Q: The target is a bacterial ABC-type transport auxiliary lipoprotein component domain-containing protein: MRKPALCLISLALVMSVTACSRSPRSSFYTLVPQAAPPPALSPAAPSVSVGPVTIPELVDRPQIVVRVAENRVEVLESHRWAEPLKSEIPRLMAQDLGRMLGSSRVSSYGQSAGADATYRVLVDIVRLEAVPGDAATVQALWTVRRGNARIKGESLVREKVSAPGYDQLISACSRALGGVSSDIAKAIRADAAALP

The starting nanobody, numbered sequentially along its chain, is: QVQLQESGGGSVQAGGSLRLSCVASGSVSSILLMDWYRQAPGKQRELVAGINRRGLTDYGDFVKGRFTISRDNAKNTVYLQMDSLKPEDTAVYYCAAYVILGGLTDEEYWGHGTQVTVSS

Predicted complex (target, then binder):
């Protein structure tokens, strides 16, 4: 009766290997628009094309990257962007700008084939830094072009986080990007008001 | 402080090509964007092309694929390759640099310009 015990040992070994192969679940995060929808759209509101957007190579990856010390970051394998930041950020900023300007004609670069928007916005995100339990910081250099004229600006936005966890930190990233969009919207409104 | 020096201008027949260079010196690590502008007599200065510190480019509407901006970070130099030149491209071409000063303000620096003349 030694063969049944050998089969039970082999079955237990197979079950142990199967259990060890399970991976932790990943959390996937999106950025969300910060501007409230306007009460009414303006037919005179400008058309805007947002992008391309450049981002730091360090954060140009599926994993969320957080700063944990002056000279150390962590690349989080279990906390990821639901889509590439290069795609998500232009779309987010277009949504925020559309709401801020009261315009239905704001799109991200490459979404509107043949769109010759009155304003074209290029954004270079110099710094996108997330510090758990502290803040998200975005430093962006941007240009707003109308025809062959160009307006240049810089935004440095820091959004504090008072609670632990990555949900609050990513929400702070959304708010910081919303601050950049607010600065761009101000520049566009000022330019539009100065037109004859 | 940034100093800009353009070169590569000259005279060429319609359909010809020129390559302009702009060498930056001084506080070049602060340069966020380098632009080429042009100004013909009696006209306003207009954007030709721009390139940011990461290679993202932008072009004036009249360029229509005829010009290409590029940069060599090791030499702090920006190039404008101008192909299929037309008499309408005759202008003084200026290099401009957009920099961050003190982290909160921007400054523009301009070269002296280089003449481009395109004959029929």
């Amino acid at each position: 009766m030694r063969k049944p015990a050998l089969c039970l040992i082999s079955l237990a070994l197979v079950m142990s290997v199967t259990a060890c192969s399970r991976s932790p679940r990943s959390s996937f995060y999106t950025l969300v628009p910060q501007a409230a929808p306007p009460p009414a759209l303006s037919p005179a509101a400008p058309s805007v094309s947002v992008g391309p957007v450049t981002i730091p190579e360090l954060v140009d990856r599926p994993q969320i990257v957080v700063r944990v010390a002056e000279n150390r970051v962590e690349v989080l394998e279990s906390h990821r962007w639901a889509e590439p930041l290069k795609s998500e950020i232009p779309r987010l900023m277009a949504q925020d700008l559309g709401r801020m300007l009261g315009s239905s004609r704001v799109s991200s670069y490459g979404q509107s084939a043949g769109a010759d928007a009155t304003y074209r916005v290029l954004v270079d995100i110099v710094r996108l830094e997330a510090v758990p339990g502290d803040a998200a910081t975005v430093q962006a250099l941007w240009t707003v072009r109308r025809g062959n004229a160009r307006i240049k600006g810089e935004s440095l936005v820091r959004e504090k986080v008072s609670a632990p966890g990555y949900d609050q930190l990513i929400s702070a990233c959304s708010r910081a990007l919303g601050g950049v969009s607010s600065d761009i919207a101000k520049a566009i409104r000022a330019d539009a008001a100065a037109l004859p | 402080q940034v100093q800009l020096q353009e070169s590569g201008g000259g005279s060429v027949q319609a359909g010809g090509s020129l390559r302009l260079s702009c060498v930056a010196s001084g506080s070049v690590s602060s340069i966020l964007l380098m632009d080429w502008y042009r100004q013909a007599p009696g006209k306003q200065r207009e954007l030709v092309a721009g390139i940011n510190r990461r290679g993202l480019t932008d072009y004036g509407d009249f360029v229509k694929g005829r010009f290409t901006i590029s940069r060599d970070n090791a030499k702090n130099t920006v190039y404008l390759q101008m192909d299929s030149l037309k008499p309408e491209d005759t202008a003084v071409y200026y290099c401009a640099a957009y920099v961050i000063l003190g982290g909160l303000t921007d400054e523009e620096y301009w070269g002296h310009g280089t003449q481009v003349t395109v004959s029929s």

A: Every structure and outcome here is a prediction, and nothing comes from binding measurements.

Q: What does Y59D do in the binder's CDR2?

A: It scores far below the starting design and cannot be placed reliably on the target. Tyr59 hydrogen-bonds to target Arg145 through its backbone, which aspartate also has, so that contact does not explain the drop.

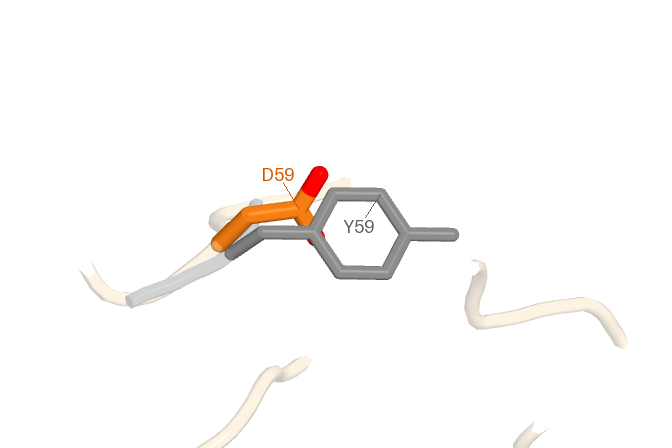
Y59D, with the old side chain gray and the new one orange; target residues, blue in close-ups, are too distant to appear. The close-ups each come from a single predicted structure, whose polar contacts are dashed; the text follows the consensus of the predictions, so the two can differ.

Q: And D35N+I100T, in CDR1 and CDR3?

A: This variant also falls far below the start, with no dependable binding position. Asp35 forms a salt bridge with target Arg150, and Ile100 rests against target Leu141 and Glu154. Losing either the charge or the hydrophobic bulk could be responsible.

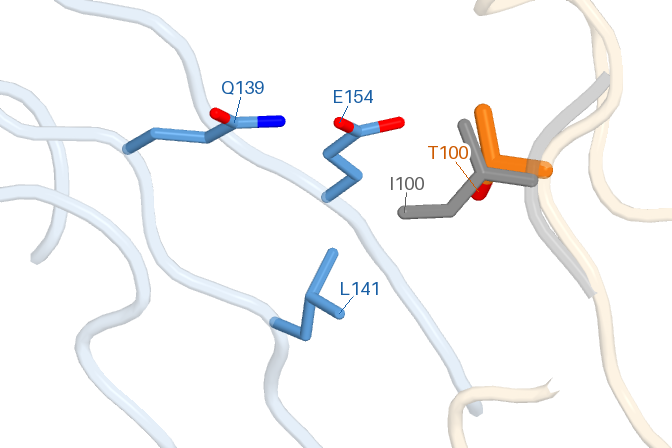
I100T laid onto the earlier pose, with target Gln139, Leu141 and Glu154.

Q: How does R54D+G103N fare?

A: Far below the start, and its placement is uncertain. Arg54 in CDR2 pairs with target Asp124 and hydrogen-bonds to the backbone of target Ile55, while Gly103 in CDR3 only grazes target Glu154. Repulsion between two aspartates is a plausible cause, though the substitutions are not separated.

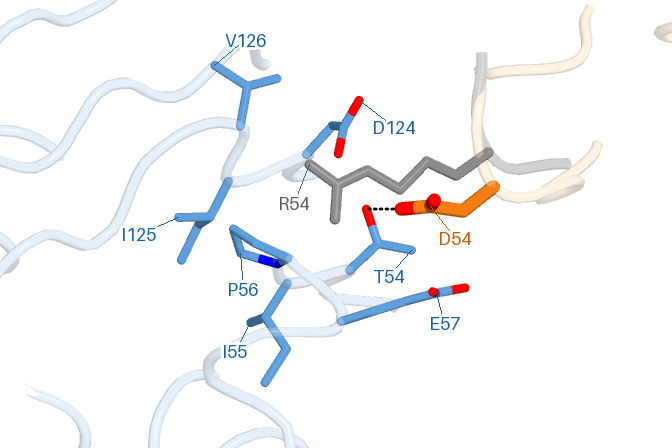
R54D near target Thr54, Ile55 and Asp124.

Q: What about L32V+N52T?

A: It scores above the start and becomes the best design so far. Val32 in CDR1 keeps leucine's contact with target Leu141. In CDR2, Asn52 only brushes target Thr54 and Asp124, whereas Thr52 packs against target Leu122, perhaps helped by its methyl group. Binder Asp61 loses its salt bridge to target Arg145, yet the pair helps overall.

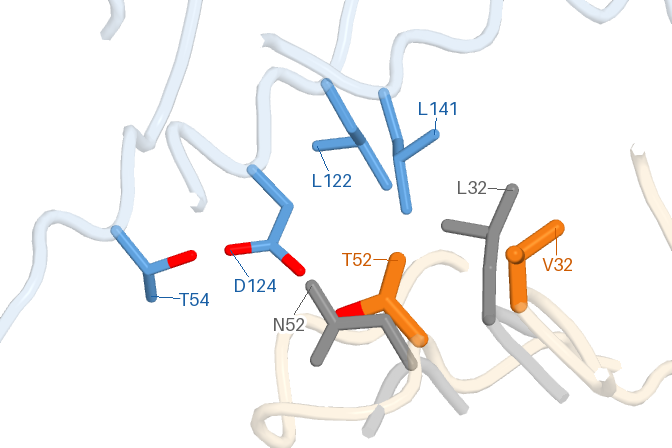
L32V+N52T with target Thr54, Leu122, Asp124 and Leu141.

Q: Building on that, what does T57S+D58G do in CDR2?

A: The variant lands far below the best design so far, without a reliable docking position. Thr57 hardly meets the target, but Asp58 forms salt bridges with target Arg145 and Arg150. Glycine can make neither, so D58G is the likelier cause.

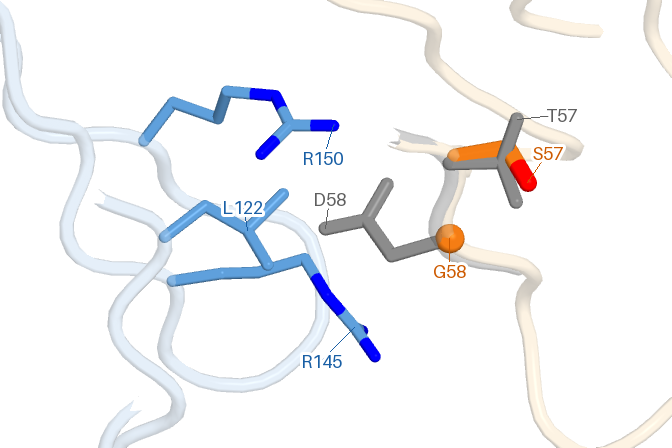
T57S+D58G laid onto the earlier pose, with target Leu122, Arg145 and Arg150.

Q: And G50V, also in CDR2?

A: It scores far below the best design so far, and no convincing complex emerges. Gly50 lies just within reach of target Arg150, so a branched side chain may crowd that spot.

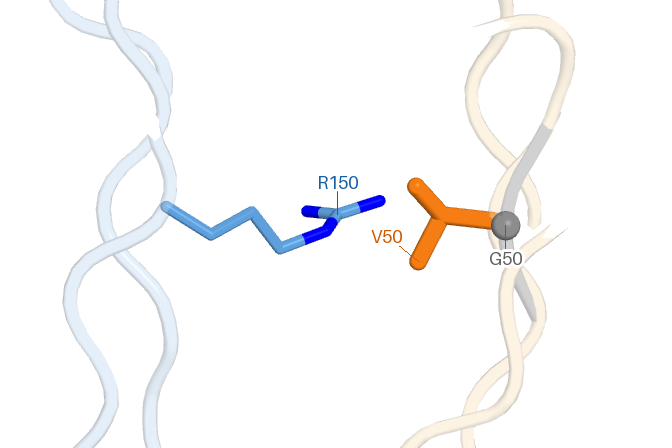
G50V laid onto the earlier pose, with target Arg150.

Q: What happens with D35M?

A: The result is far below the best design so far, with the binding position unresolved. Asp35 lies against target Arg150 and pairs with its charge. Neutral methionine cannot replace that salt bridge, which suggests the acid matters.

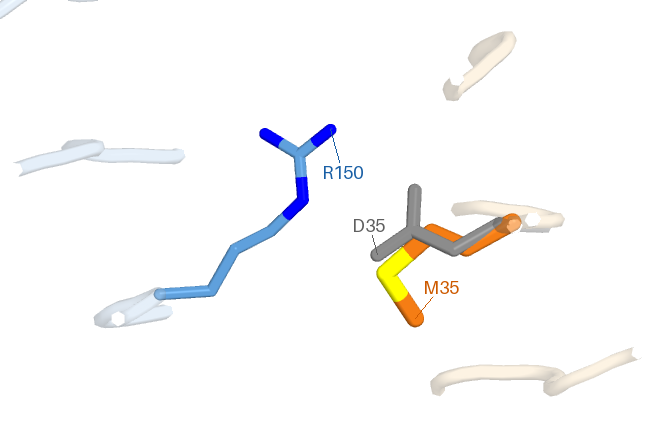
D35M laid onto the earlier pose, with target Arg150.

Q: How about Y98L+G103K in CDR3?

A: It comes in far below the best design so far and has no trustworthy placement. Tyr98 packs against target Lys152, and the Gly103 backbone now hydrogen-bonds to target Glu154. Removing the ring or the glycine's flexibility might each hurt.

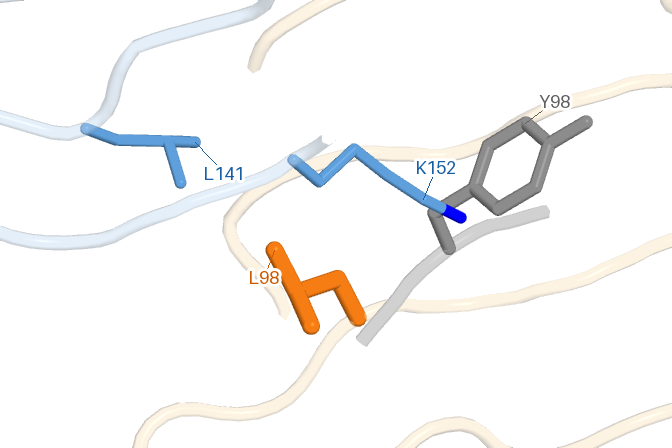
Y98L with target Leu141 and Lys152.

Q: And D35G+L56F+Y98L+G102E?

A: Far below the best design so far, again without a clear binding position. Asp35's charge and Tyr98's ring both go. Leu56 in CDR2, nestled against target Pro52, Val53, Thr54 and Leu122, becomes bulkier, and an acid replaces Gly102 near target Glu154. No single substitution can be blamed.

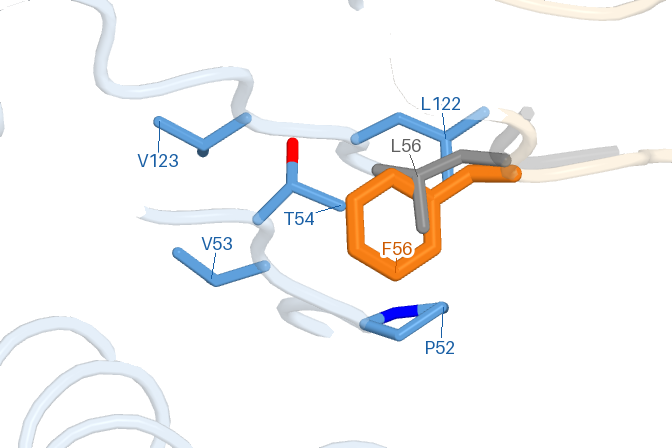
L56F laid onto the earlier pose, with target Pro52, Val53, Thr54 and Leu122.

Q: What does L33I do in CDR1?

A: It scores below the best design so far. Leu33 packs against target Arg150, while Ile33 only skims target Thr143. Branching closer to the backbone seems to fit this surface less well.

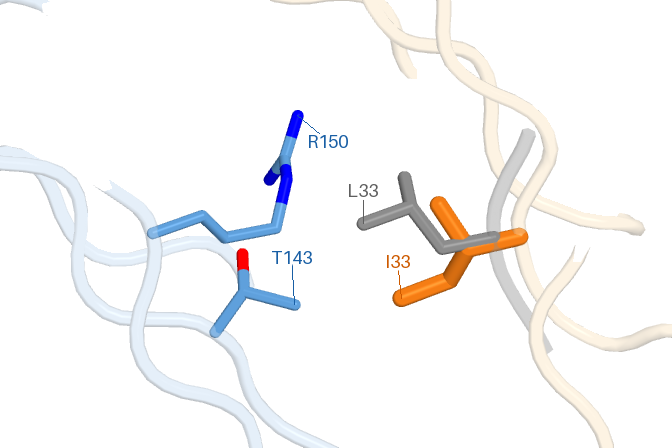
L33I with target Thr143 and Arg150.

Q: What does L33F do there?

A: This variant scores far above the best design so far and takes its place. Phe33 reaches target Leu141, Thr143 and Lys152, so a broad ring apparently covers surface that leucine and isoleucine miss. Binder Asp35 also gains a salt bridge to target Lys152, and binder Thr52 a hydrogen bond to target Asp124.

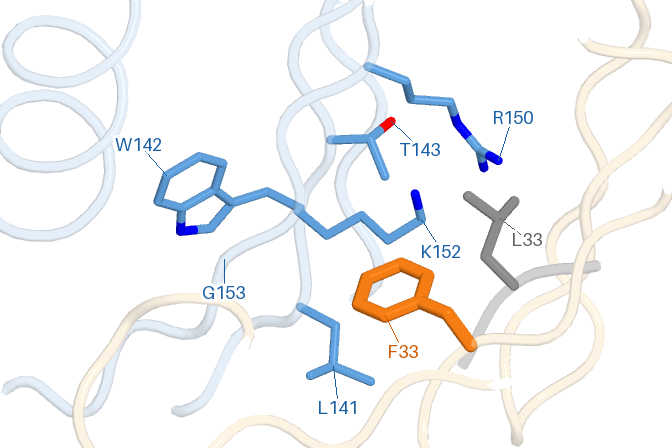
L33F with target Leu141, Thr143, Arg150 and Lys152.

Q: How does V32R+Y59I fare?

A: It ranks above the best design so far, and both substitutions carry forward. Arg32 keeps valine's contact with target Leu141 and adds a salt bridge to target Glu154. Ile59 retains the backbone hydrogen bond to target Arg145. The new charge pair may explain the gain, but this variant does not isolate it.

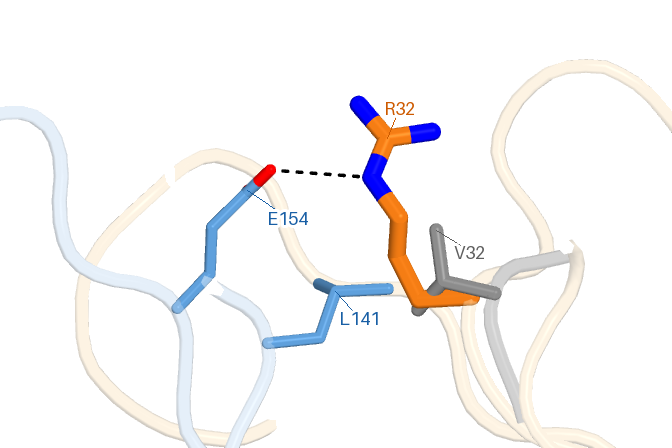
V32R with target Leu141 and Glu154.

Q: And T57I+Y98W+L104G+D106N?

A: Together they score above the best design so far, and all are kept. Where tyrosine meets target Lys152, the larger Trp98 extends across Gly153 and Glu154 as well. Ile57, like threonine, just brushes target Leu122, Gly104 gives up leucine's faint contacts, and position 106 has no lasting contact either way. Elsewhere, binder Tyr37 gains a hydrogen bond to target Arg150, and binder Glu108 a salt bridge to target Lys152. The credit belongs to the group.

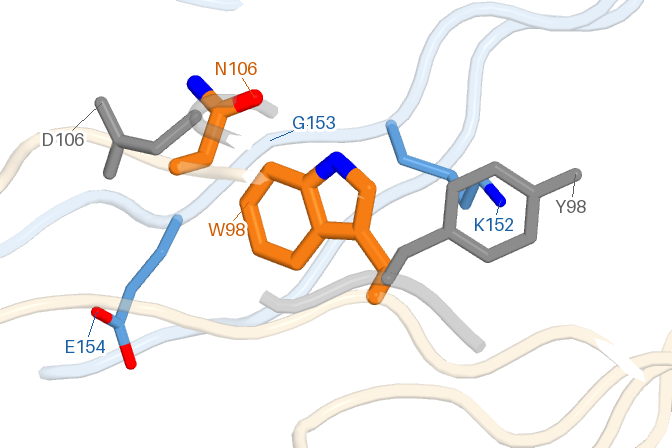
Y98W+D106N with target Lys152, Gly153 and Glu154.

Q: What about D58M+I59D?

A: It drops far below the best design so far. Met58 touches target Leu122 and Thr143 but forfeits the salt bridges to target Arg145 and Arg150. Asp59 keeps the backbone hydrogen bond. The lost bridges probably matter, although aspartate at 59 is also harmful alone in the starting design.

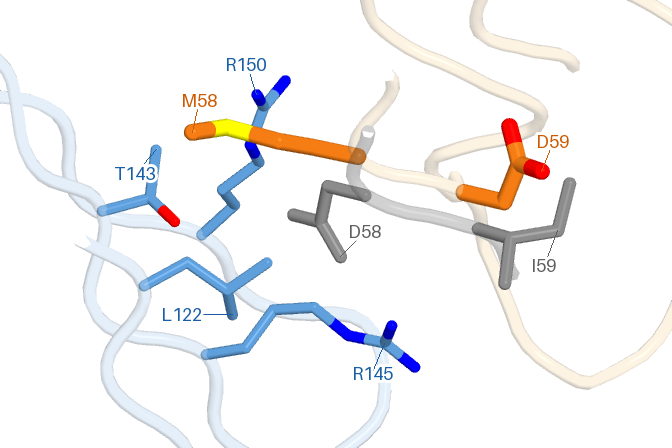
D58M+I59D with target Leu122, Thr143, Arg145 and Arg150.

Q: And R32F?

A: It scores far below the best design so far. Phe32 still meets target Leu141 but loses the salt bridge to target Glu154, and binder Phe33, Tyr37 and Thr52 also lose contacts. Uncharged leucine and valine are tolerated in earlier designs, so the ring's shape may matter alongside the missing charge.

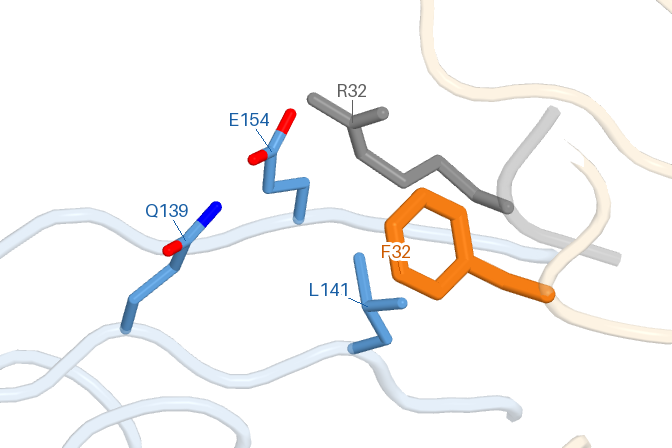
R32F with target Gln139, Leu141 and Glu154.

Q: Which design is best overall?

A: The one carrying L32R+L33F+N52T+T57I+Y59I+Y98W+L104G+D106N, which scores far above the start and has a confidently predicted interface: QVQLQESGGGSVQAGGSLRLSCVASGSVSSIRFMDWYRQAPGKQRELVAGITRRGLIDIGDFVKGRFTISRDNAKNTVYLQMDSLKPEDTAVYYCAAWVILGGGTNEEYWGHGTQVTVSS

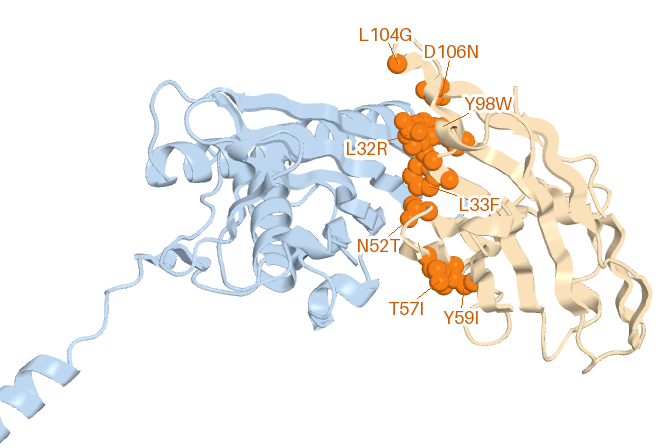
The final complex, with the target pale blue, the binder pale orange and side chains that differ from the start as orange spheres.

Q: What does this target want from a binder?

A: The predictions favor matched charges around a hydrophobic patch. Binder Asp35 and Asp58 meet the target's basic cluster of Arg145, Arg150 and Lys152, while binder Arg32 and Arg54 pair with target Glu154 and Asp124, respectively.

For packing, they favor phenylalanine at 33 over target Leu141 and Thr143. A large aromatic at 98, threonine at 52 and leucine at 56 also fit, though that evidence comes from combined substitutions. They disfavor removing the acids at 35 and 58, placing aspartate at 59 or probably 54, and using phenylalanine at 32, isoleucine at 33 or valine in place of Gly50.